# An antibody Fv against a Paenibacillus PqqD family protein

Target, a PqqD family protein from Paenibacillus: MAEYSRKAGCEAVRLDDEWMIVDTERATITKVNHTGGLCWTLLSGPQTAASLAEEFRLLYGTDPEVLEQELHSFLTDLHGCGLVERVY

Starting Fv: VH: EVQLLESGGGLVQPGGSLRLSCAASGFVIRLYNISWVRQAPGKGLEWVSAIGDPDGTTYYADSVKGRFTISRDNSKNTLYLQMNSLRAEDTAVYYCAKETMLANAADFWGQGTLVTVSS VL: DIVMTQSPDSLAVSLGERATINCKSSQSLLDEITGEDELAWYQQKPGQPPKLLIYWASKRASGVPDRFSGSGSGTDFTLTISSLQAEDVAVYYCQQSLQKPYTFGQGTKVEIK

Folding the sequences together gives this model.
Amino acid sequence: MAEYSRKAGCEAVRLDDEWMIVDTERATITKVNHTGGLCWTLLSGPQTAASLAEEFRLLYGTDPEVLEQELHSFLTDLHGCGLVERVY
Amino acid sequence: EVQLLESGGGLVQPGGSLRLSCAASGFVIRLYNISWVRQAPGKGLEWVSAIGDPDGTTYYADSVKGRFTISRDNSKNTLYLQMNSLRAEDTAVYYCAKETMLANAADFWGQGTLVTVSS
Amino acid sequence: DIVMTQSPDSLAVSLGERATINCKSSQSLLDEITGEDELAWYQQKPGQPPKLLIYWASKRASGVPDRFSGSGSGTDFTLTISSLQAEDVAVYYCQQSLQKPYTFGQGTKVEIK
Repeated sequence: MAEYSRKAGCEAVRLDDEWMIVDTERATITKVNHTGGLCWTLLSGPQTAASLAEEFRLLYGTDPEVLEQELHSFLTDLHGCGLVERVY
Repeated sequence: EVQLLESGGGLVQPGGSLRLSCAASGFVIRLYNISWVRQAPGKGLEWVSAIGDPDGTTYYADSVKGRFTISRDNSKNTLYLQMNSLRAEDTAVYYCAKETMLANAADFWGQGTLVTVSS
Repeated sequence: DIVMTQSPDSLAVSLGERATINCKSSQSLLDEITGEDELAWYQQKPGQPPKLLIYWASKRASGVPDRFSGSGSGTDFTLTISSLQAEDVAVYYCQQSLQKPYTFGQGTKVEIK
């Protein structure tokens, strides 16, 4: 499983019900939904889609097997946006 | 595989009620913004209602406010649209649609369910 | 509400030729915080639900062929099909998602000439 962590210089700001990830190095701002913001919070240390799914099981009681694919897709999207780094 | 399956459509008289269901599989509905979008026969798309993640804030188009109620049952992974005081102009195919975590765009849609309001 | 106006209402294009669809919004769709235009394009084939083609005005959704491209900003947007294929016969809708209620253009029907 691919493991990801936040790229240095990226910080989240919550404004009302929106989450914004600020990349000061590239001067970009990316919006995510509330769930995406919670994922970002959990990415303070390295995470896989599986470890994030377990965190959501603890928070919401969701089935981690259903959620893991969704979180993998989200992590891939964040990586494509340059907001997280792959940890090998 | 992400799937959305609408049901509960049918023929109803003006002033009547129906409840639409949208059963989701392959994703967890409470973690996304999910919406109802309708399309009258031969017409364009009209956004109707949405429920937000995870706190469940609800939104409605003015044309349905006070008559329609969106809700979800997270244990059944199912979205609902309660439609009361139905009018002829509510006749449409009703789709449920899932937004992504990043964009306010609907990347998966159900097949739709037909609601016909006619005397 | 933000009004979305598409042009033309219908378009007939020969196979392999370029199809161009325009969408205009009654106010800017630019999210001044993110710098993204909250504009999406959907394709709807007869008897099918809409399918997402483009989001943020120019980003292709997963699995969408390269012949589809979006451009524009602010209030004026364009969907281009660079080489029309038979399977591209559909109605195309633009949608704003800057503010609720989200609104769609009236649709553009694309046909083979």

All structures and binding outcomes here are computed predictions, and none was measured experimentally. H: and L: mark the antibody's heavy and light chains, while unprefixed residues belong to the target. Numbering runs sequentially along each chain.

The site spanned helices and neighbouring strands. In the starting model, CDR-H1 lay against Thr35, Phe56, Tyr60, Leu67 and Glu70. CDR-H2 met Asn33 to Thr35, CDR-H3 reached Asn33, Phe74 and Asp77, and CDR-L1 covered the strand residues Met20, Ile29 and Lys31.

## Round 1

The first swaps were H:Leu31Ile and L:Ile33Glu. In CDR-H1, H:Leu31 packed against Thr35, Phe56, Tyr60 and Leu67, and its backbone hydrogen-bonded to Asn33 and Thr35. In CDR-L1, L:Ile33 rested on Met20 and Ile29.

Predicted affinity decreased sharply from that of the starting design, which remained the current lead. The variant could not be placed reliably. Disturbing two hydrophobic contacts at once may have been too much, but neither swap could be blamed individually.

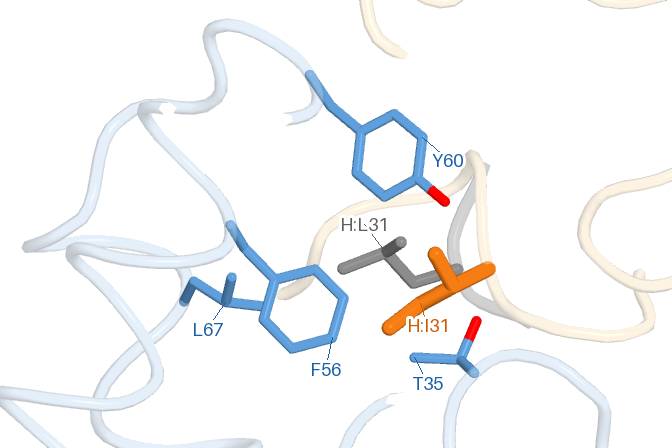
H:Leu31Ile laid onto the earlier pose beside Thr35, Phe56, Tyr60 and Leu67, with the old side chain gray, the new one orange and target residues blue. Each close-up shows one of several predicted models, with close polar atoms joined by dashes; the text goes by what most predictions agree on, which may be fewer bonds.

## Round 2

H:Val28Thr changed a CDR-H1 residue that touched Thr62 and Leu67 and made a backbone hydrogen bond to Glu70. H:Asn104Met replaced a CDR-H3 residue that grazed Lys31.

The pair was predicted to boost binding and became the current lead. H:Thr28 lost the Leu67 contact but added a second hydrogen bond to Glu70, while H:Met104 made no lasting contact. Threonine offers a hydroxyl on a valine-like shape, which plausibly suited the nearby carboxylate.

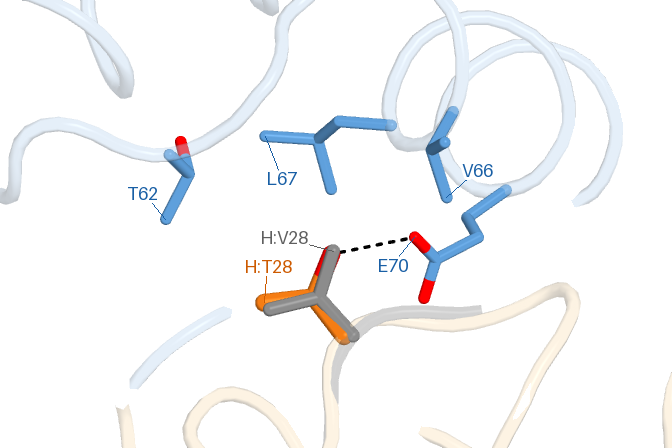
H:Val28Thr with Thr62, Val66, Leu67 and Glu70.

## Round 3

H:Arg30Lys altered a CDR-H1 contact with Tyr60. H:Asp53Lys replaced the CDR-H2 residue that hydrogen-bonded to Asn33, Thr35 and the backbone of His34 and Thr35.

Together they were predicted to be highly damaging and were dropped. No dependable pose emerged. Aspartate can accept hydrogen bonds from backbone amides at the start of a helix, where a long, positive lysine would probably fit poorly.

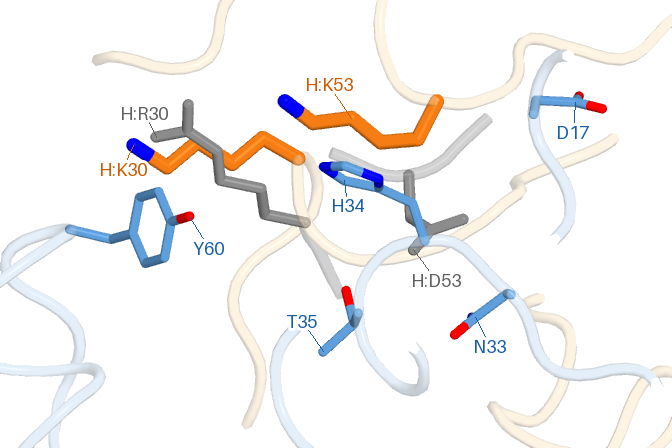
H:Asp53Lys and H:Arg30Lys with Asp17, Asn33, His34, Thr35 and Tyr60.

## Round 4

H:Tyr59Asn shortened a CDR-H2 side chain that hydrogen-bonded to Asp17. L:Thr34Glu changed a CDR-L1 residue lying on Ile29 and Lys31.

Predicted affinity decreased steeply, so the current lead stayed. The variant's placement was uncertain. Asparagine may have fallen short of Asp17, or glutamate may have sat badly against Ile29 despite the adjacent positive charge.

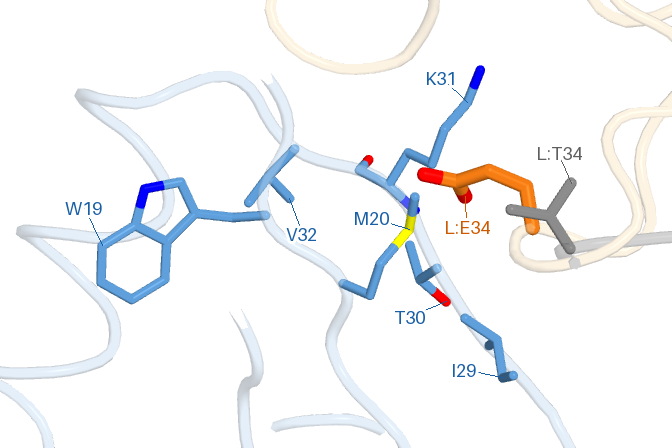
L:Thr34Glu laid onto the earlier pose near Met20, Ile29, Lys31 and Val32.

## Round 5

H:Leu31Gln changed the leucine nestled among Thr35, Phe56, Tyr60 and Leu67. H:Leu102Phe enlarged a CDR-H3 residue that touched Asp77.

These swaps were predicted to diminish binding greatly and were not kept. Without a trustworthy pose, possible causes were a polar amide in a largely hydrophobic pocket, or a ring too bulky for its place.

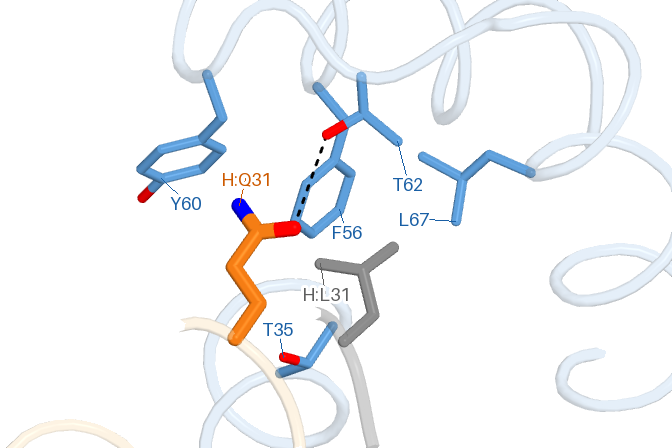
H:Leu31Gln with Thr35, Phe56, Tyr60, Thr62 and Leu67.

## Round 6

H:Arg30Ile replaced the arginine lying on Tyr60, and H:Pro54Val replaced a CDR-H2 proline lying on His34.

Predicted affinity increased, making this the current lead. H:Ile30 only brushed Thr35 and Tyr60, but H:Val54 packed on both His34 and Tyr60. A branched hydrophobic side chain bridging the two rings may have helped, although neither swap was tested alone.

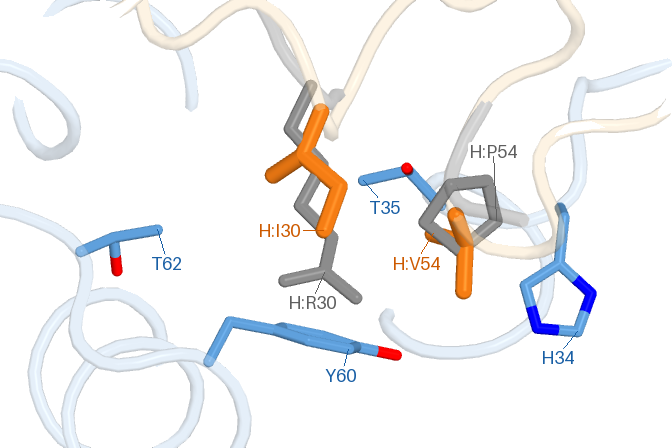
H:Pro54Val and H:Arg30Ile with His34, Thr35, Tyr60 and Thr62.

## Round 7

This round combined H:Gly26Asn, H:Asp53Pro and H:Tyr59Leu. The CDR-H1 glycine skimmed Val66 and Glu70, the aspartate bonded to Asn33 through Thr35, and the tyrosine bonded to Asp17.

The combination was predicted to be severely damaging and was discarded. H:Asn26 remained peripheral, H:Pro53 made no hydrogen bonds, and H:Leu59 lost touch with the target. Two polar attachments disappeared together, and proline may also have distorted CDR-H2.

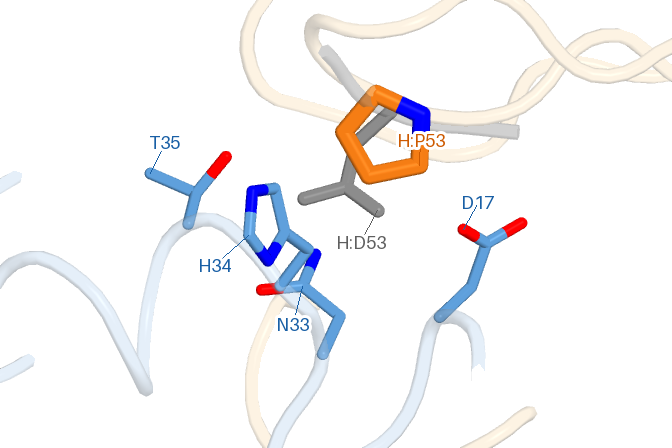
H:Asp53Pro with Asp17, Asn33, His34 and Thr35.

## Round 8

H:Tyr32Lys replaced a CDR-H1 ring that packed on and hydrogen-bonded to Glu70. H:Val54Ile extended the residue between His34 and Tyr60.

The pair was predicted to be tolerated, with no clear gain, and the current lead stood. H:Lys32 only grazed Asn33 and Glu70, forming no salt bridge, while H:Ile54 additionally reached Leu38. A loss and a gain may have cancelled.

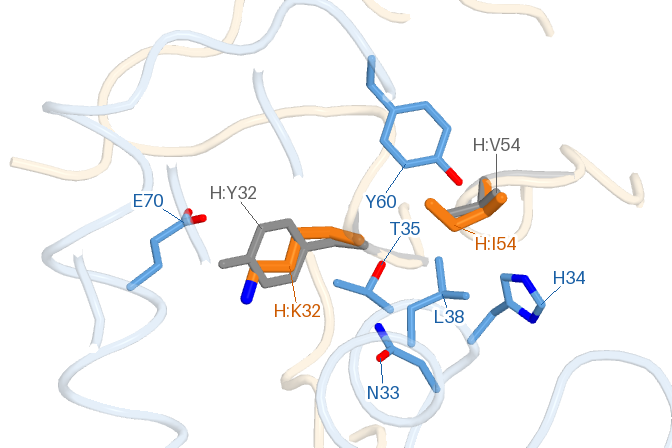
H:Val54Ile and H:Tyr32Lys with His34, Leu38, Tyr60 and Glu70.

## Round 9

H:Asp53Ala trimmed the side chain bonded to Asn33 through Thr35. H:Lys98Tyr changed a CDR-H3 residue with no regular target contact.

Predicted affinity was essentially unchanged, and neither swap was adopted. H:Ala53 lost the hydrogen bonds and H:Tyr98 stayed off the target, while H:Val54 gained Leu38 and H:Leu102 gained Phe74. The aspartate's bonds thus appeared dispensable here, perhaps because alanine fitted and the extra packing compensated.

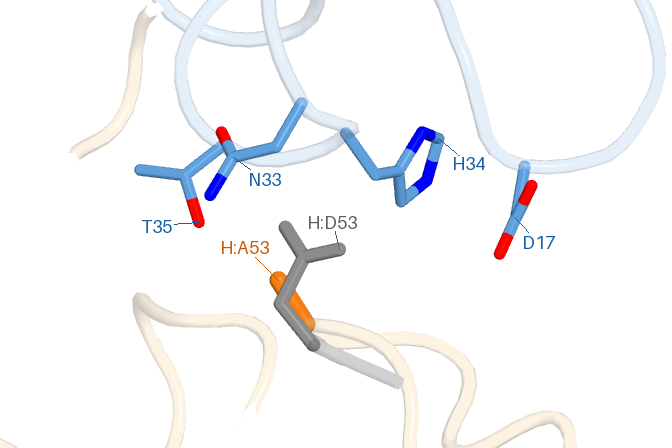
H:Asp53Ala with Asp17, Asn33, His34 and Thr35.

## Round 10

The swaps were H:Thr28Ile, H:Val54Ala and L:Asp31Glu. The old residues respectively touched Thr62, packed on His34 and Tyr60, and formed a CDR-L1 salt bridge with Lys31.

They were predicted to diminish binding and were set aside. H:Ile28 made only glancing contacts and H:Ala54 lost Tyr60, though L:Glu31 kept the bridge. H:Leu102 gained Phe74, but the links from H:Asp55 to Arg14, H:Tyr59 to Asp17 and L:Glu38 to Lys31 vanished. Thinner packing and fewer polar contacts probably both contributed.

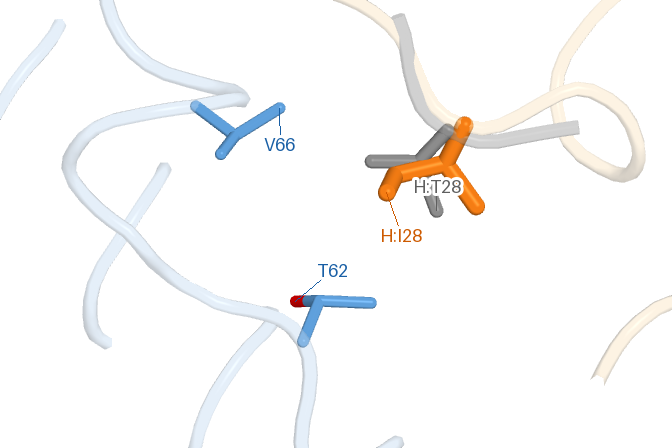
H:Thr28Ile with Thr62 and Val66.

## Round 11

H:Asp53Leu, again at the Asn33 to Thr35 contact, came with H:Met101Tyr and H:Leu102Tyr in CDR-H3. H:Met101 packed on Asn33, Thr35 and Phe74 and shared a backbone hydrogen bond with Asn33. H:Leu102 lightly touched Val32, Asp77 and their surroundings.

A large decrease in predicted affinity left the current lead in place. No convincing pose was found. Three bulkier side chains may have crowded the centre of the site.

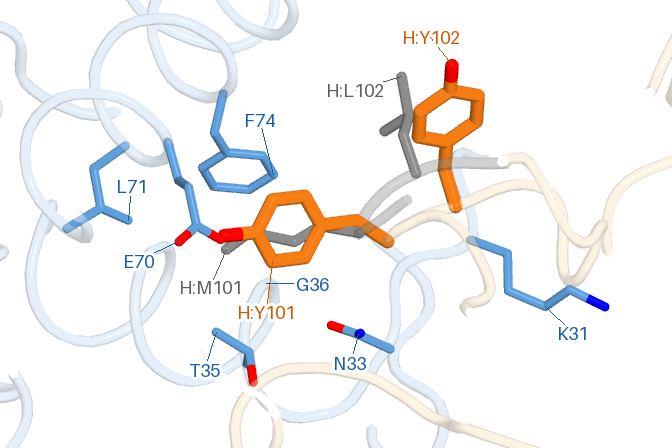
H:Met101Tyr and H:Leu102Tyr with Asn33, Thr35, Leu71 and Phe74.

## Round 12

H:Asp53Gly removed the side chain facing Asn33 through Thr35, and H:Met101Leu branched the one reaching Asn33, Thr35 and Phe74.

This pair was predicted to be very damaging and was not carried forward. H:Gly53 made no hydrogen bonds. H:Leu101 kept its backbone bond and Phe74 but lost its packing on Asn33 and Thr35. New packing by H:Tyr59 and H:Leu102 did not compensate. Since alanine had been tolerated at H:53, glycine's flexibility or the poorer fit of H:Leu101 may have mattered.

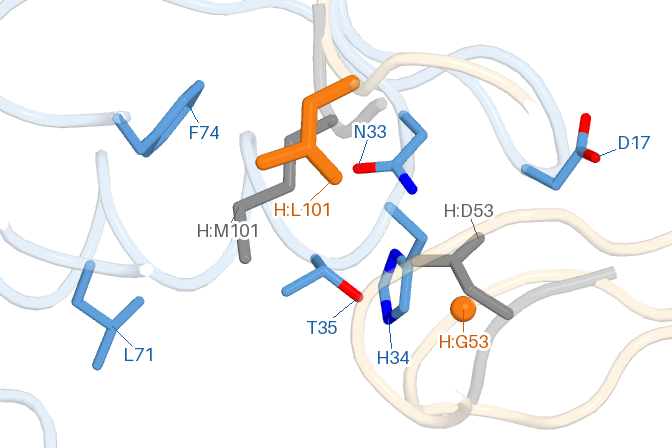
H:Met101Leu and H:Asp53Gly with Asn33, His34, Thr35, Leu71 and Phe74.

## Round 13

H:Phe27Met changed a CDR-H1 residue skimming Val66 and Glu70, and H:Ala103Thr a CDR-H3 residue without stable target contact. L:Ile33Asp replaced the isoleucine on Met20 and Ile29.

The trio was predicted to be advantageous and became the current lead. H:Met27 and H:Thr103 added no contacts, and L:Asp33 retained only Met20. Elsewhere, H:Ile30 gained a backbone hydrogen bond to Thr35, H:Leu31 reached Glu70 and H:Leu102 packed on Phe74, while H:Asp55 lost Arg14. The swapped residues' own contacts did not explain the gain, so the loops may have settled differently.

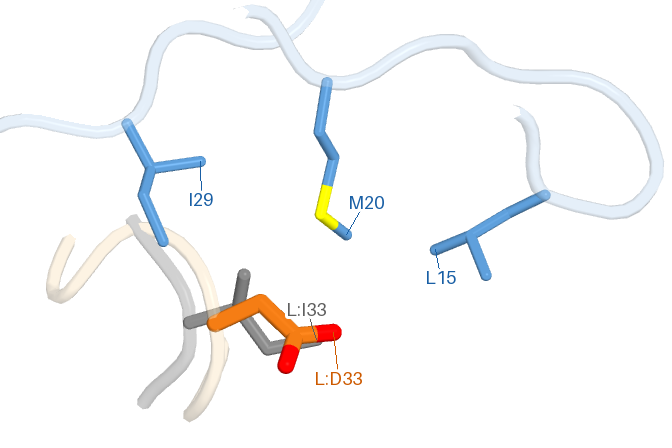
L:Ile33Asp with Leu15, Met20 and Ile29.

## Round 14

H:Leu31Ile was paired with H:Asp55Glu. The leucine now packed on Thr35, Phe56, Leu67 and Glu70, with a backbone bond to Asn33. The CDR-H2 aspartate just brushed Asp17.

Predicted affinity increased, and the variant took over as the current lead. H:Glu55 formed a salt bridge with Arg14, probably helped by its longer reach. H:Ile31 gave up Phe56 but gained a backbone bond to Thr35 as H:Ile30 lost its own, and H:Met101 reached Leu71. The same isoleucine had appeared in round 1, so its effect evidently depended on the accompanying residues.

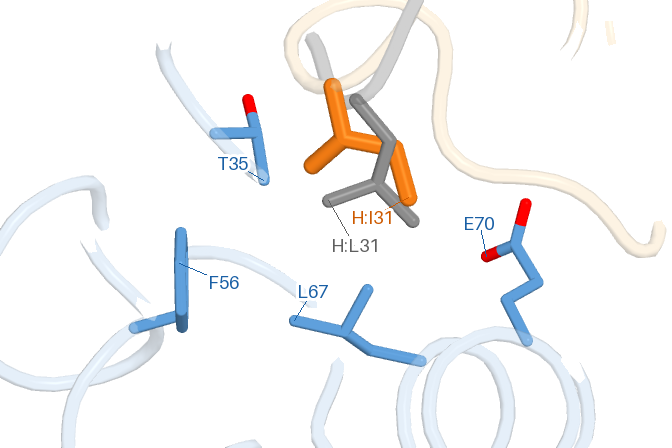
H:Leu31Ile with Thr35, Phe56, Leu67 and Glu70.

## Round 15

H:Met101Leu changed the methionine now packed on Asn33, Thr35, Leu71 and Phe74. L:Asp31Ser replaced the salt-bridge partner of Lys31.

The swaps were predicted to diminish binding, and the current lead held. H:Leu101 no longer reached Leu71 and L:Ser31 lost contact, although L:Glu38 took up a bridge to Lys31. Either leucine's shorter reach or the missing charge could have been responsible.

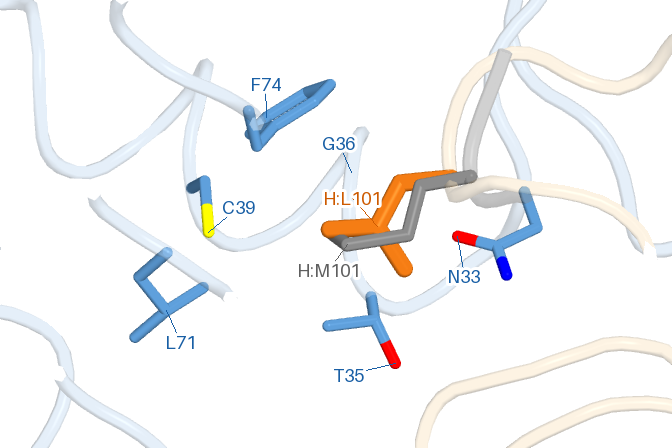
H:Met101Leu with Asn33, Thr35, Leu71 and Phe74.

## Round 16

H:Met101Trp and L:Asp31Gln revisited the methionine beside Leu71 and Phe74 and the aspartate paired with Lys31.

Predicted affinity decreased, and both were dropped. H:Trp101 kept the methionine's contacts and added Cys39, while L:Gln31 merely grazed Met20. L:Glu38 again bridged to Lys31, but H:Leu102 lost Phe74 and L:Thr34 lost Lys31. The large ring may have displaced its neighbour, though the lost charge was again an alternative explanation.

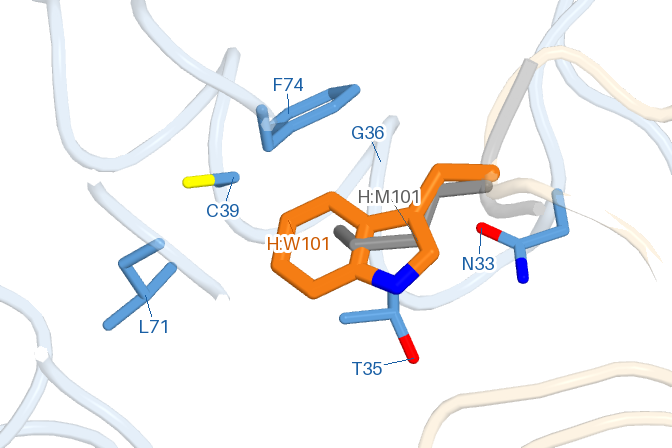
H:Met101Trp with Asn33, Thr35, Cys39, Leu71 and Phe74.

## The final design

The best design came from round 14: VH: EVQLLESGGGLVQPGGSLRLSCAASGMTIIIYNISWVRQAPGKGLEWVSAIGDVEGTTYYADSVKGRFTISRDNSKNTLYLQMNSLRAEDTAVYYCAKETMLTMAADFWGQGTLVTVSS VL: DIVMTQSPDSLAVSLGERATINCKSSQSLLDEDTGEDELAWYQQKPGQPPKLLIYWASKRASGVPDRFSGSGSGTDFTLTISSLQAEDVAVYYCQQSLQKPYTFGQGTKVEIK

It carried H:Phe27Met, H:Val28Thr, H:Arg30Ile, H:Leu31Ile, H:Pro54Val, H:Asp55Glu, H:Ala103Thr, H:Asn104Met and L:Ile33Asp. Its interface was modelled with confidence, and its predicted binding was far stronger than the starting design's.

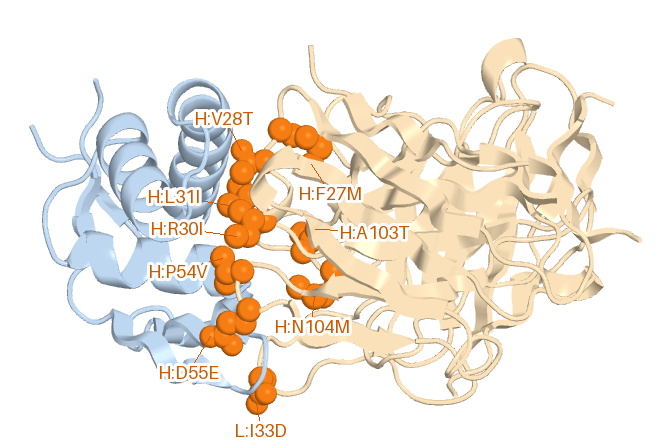
The final complex, with the target pale blue, the antibody pale orange and side chains that differ from the start as orange spheres.

## What the target wants

Swaps always came in groups, so these preferences are inferences. At the centre, the predictions favored backbone hydrogen bonds to Asn33 from H:31 and H:101, surrounded by aliphatic packing. That meant isoleucine or leucine at H:31 against Thr35 and Leu67, methionine at H:101 against Leu71 and Phe74, and leucine at H:102. Valine or isoleucine at H:54 spanned His34 and Tyr60, and H:53 suited aspartate or, in one pairing, alanine.

Around the rim, they favored complementary polar groups: H:Thr28 and H:Tyr32 for Glu70, H:Glu55 for Arg14, H:Thr57 and H:Tyr59 for Asp17, and an acid at L:31 for Lys31, with L:Asp33 and L:Thr34 covering Met20 and Ile29.

The predictions disfavored variants with aromatic rings at H:101 or H:102, leucine at H:101, glutamine at H:31, a neutral L:31, glutamate at L:33 or L:34, or a replacement for H:Tyr59. At H:53, the residues to avoid were lysine, leucine, proline and glycine.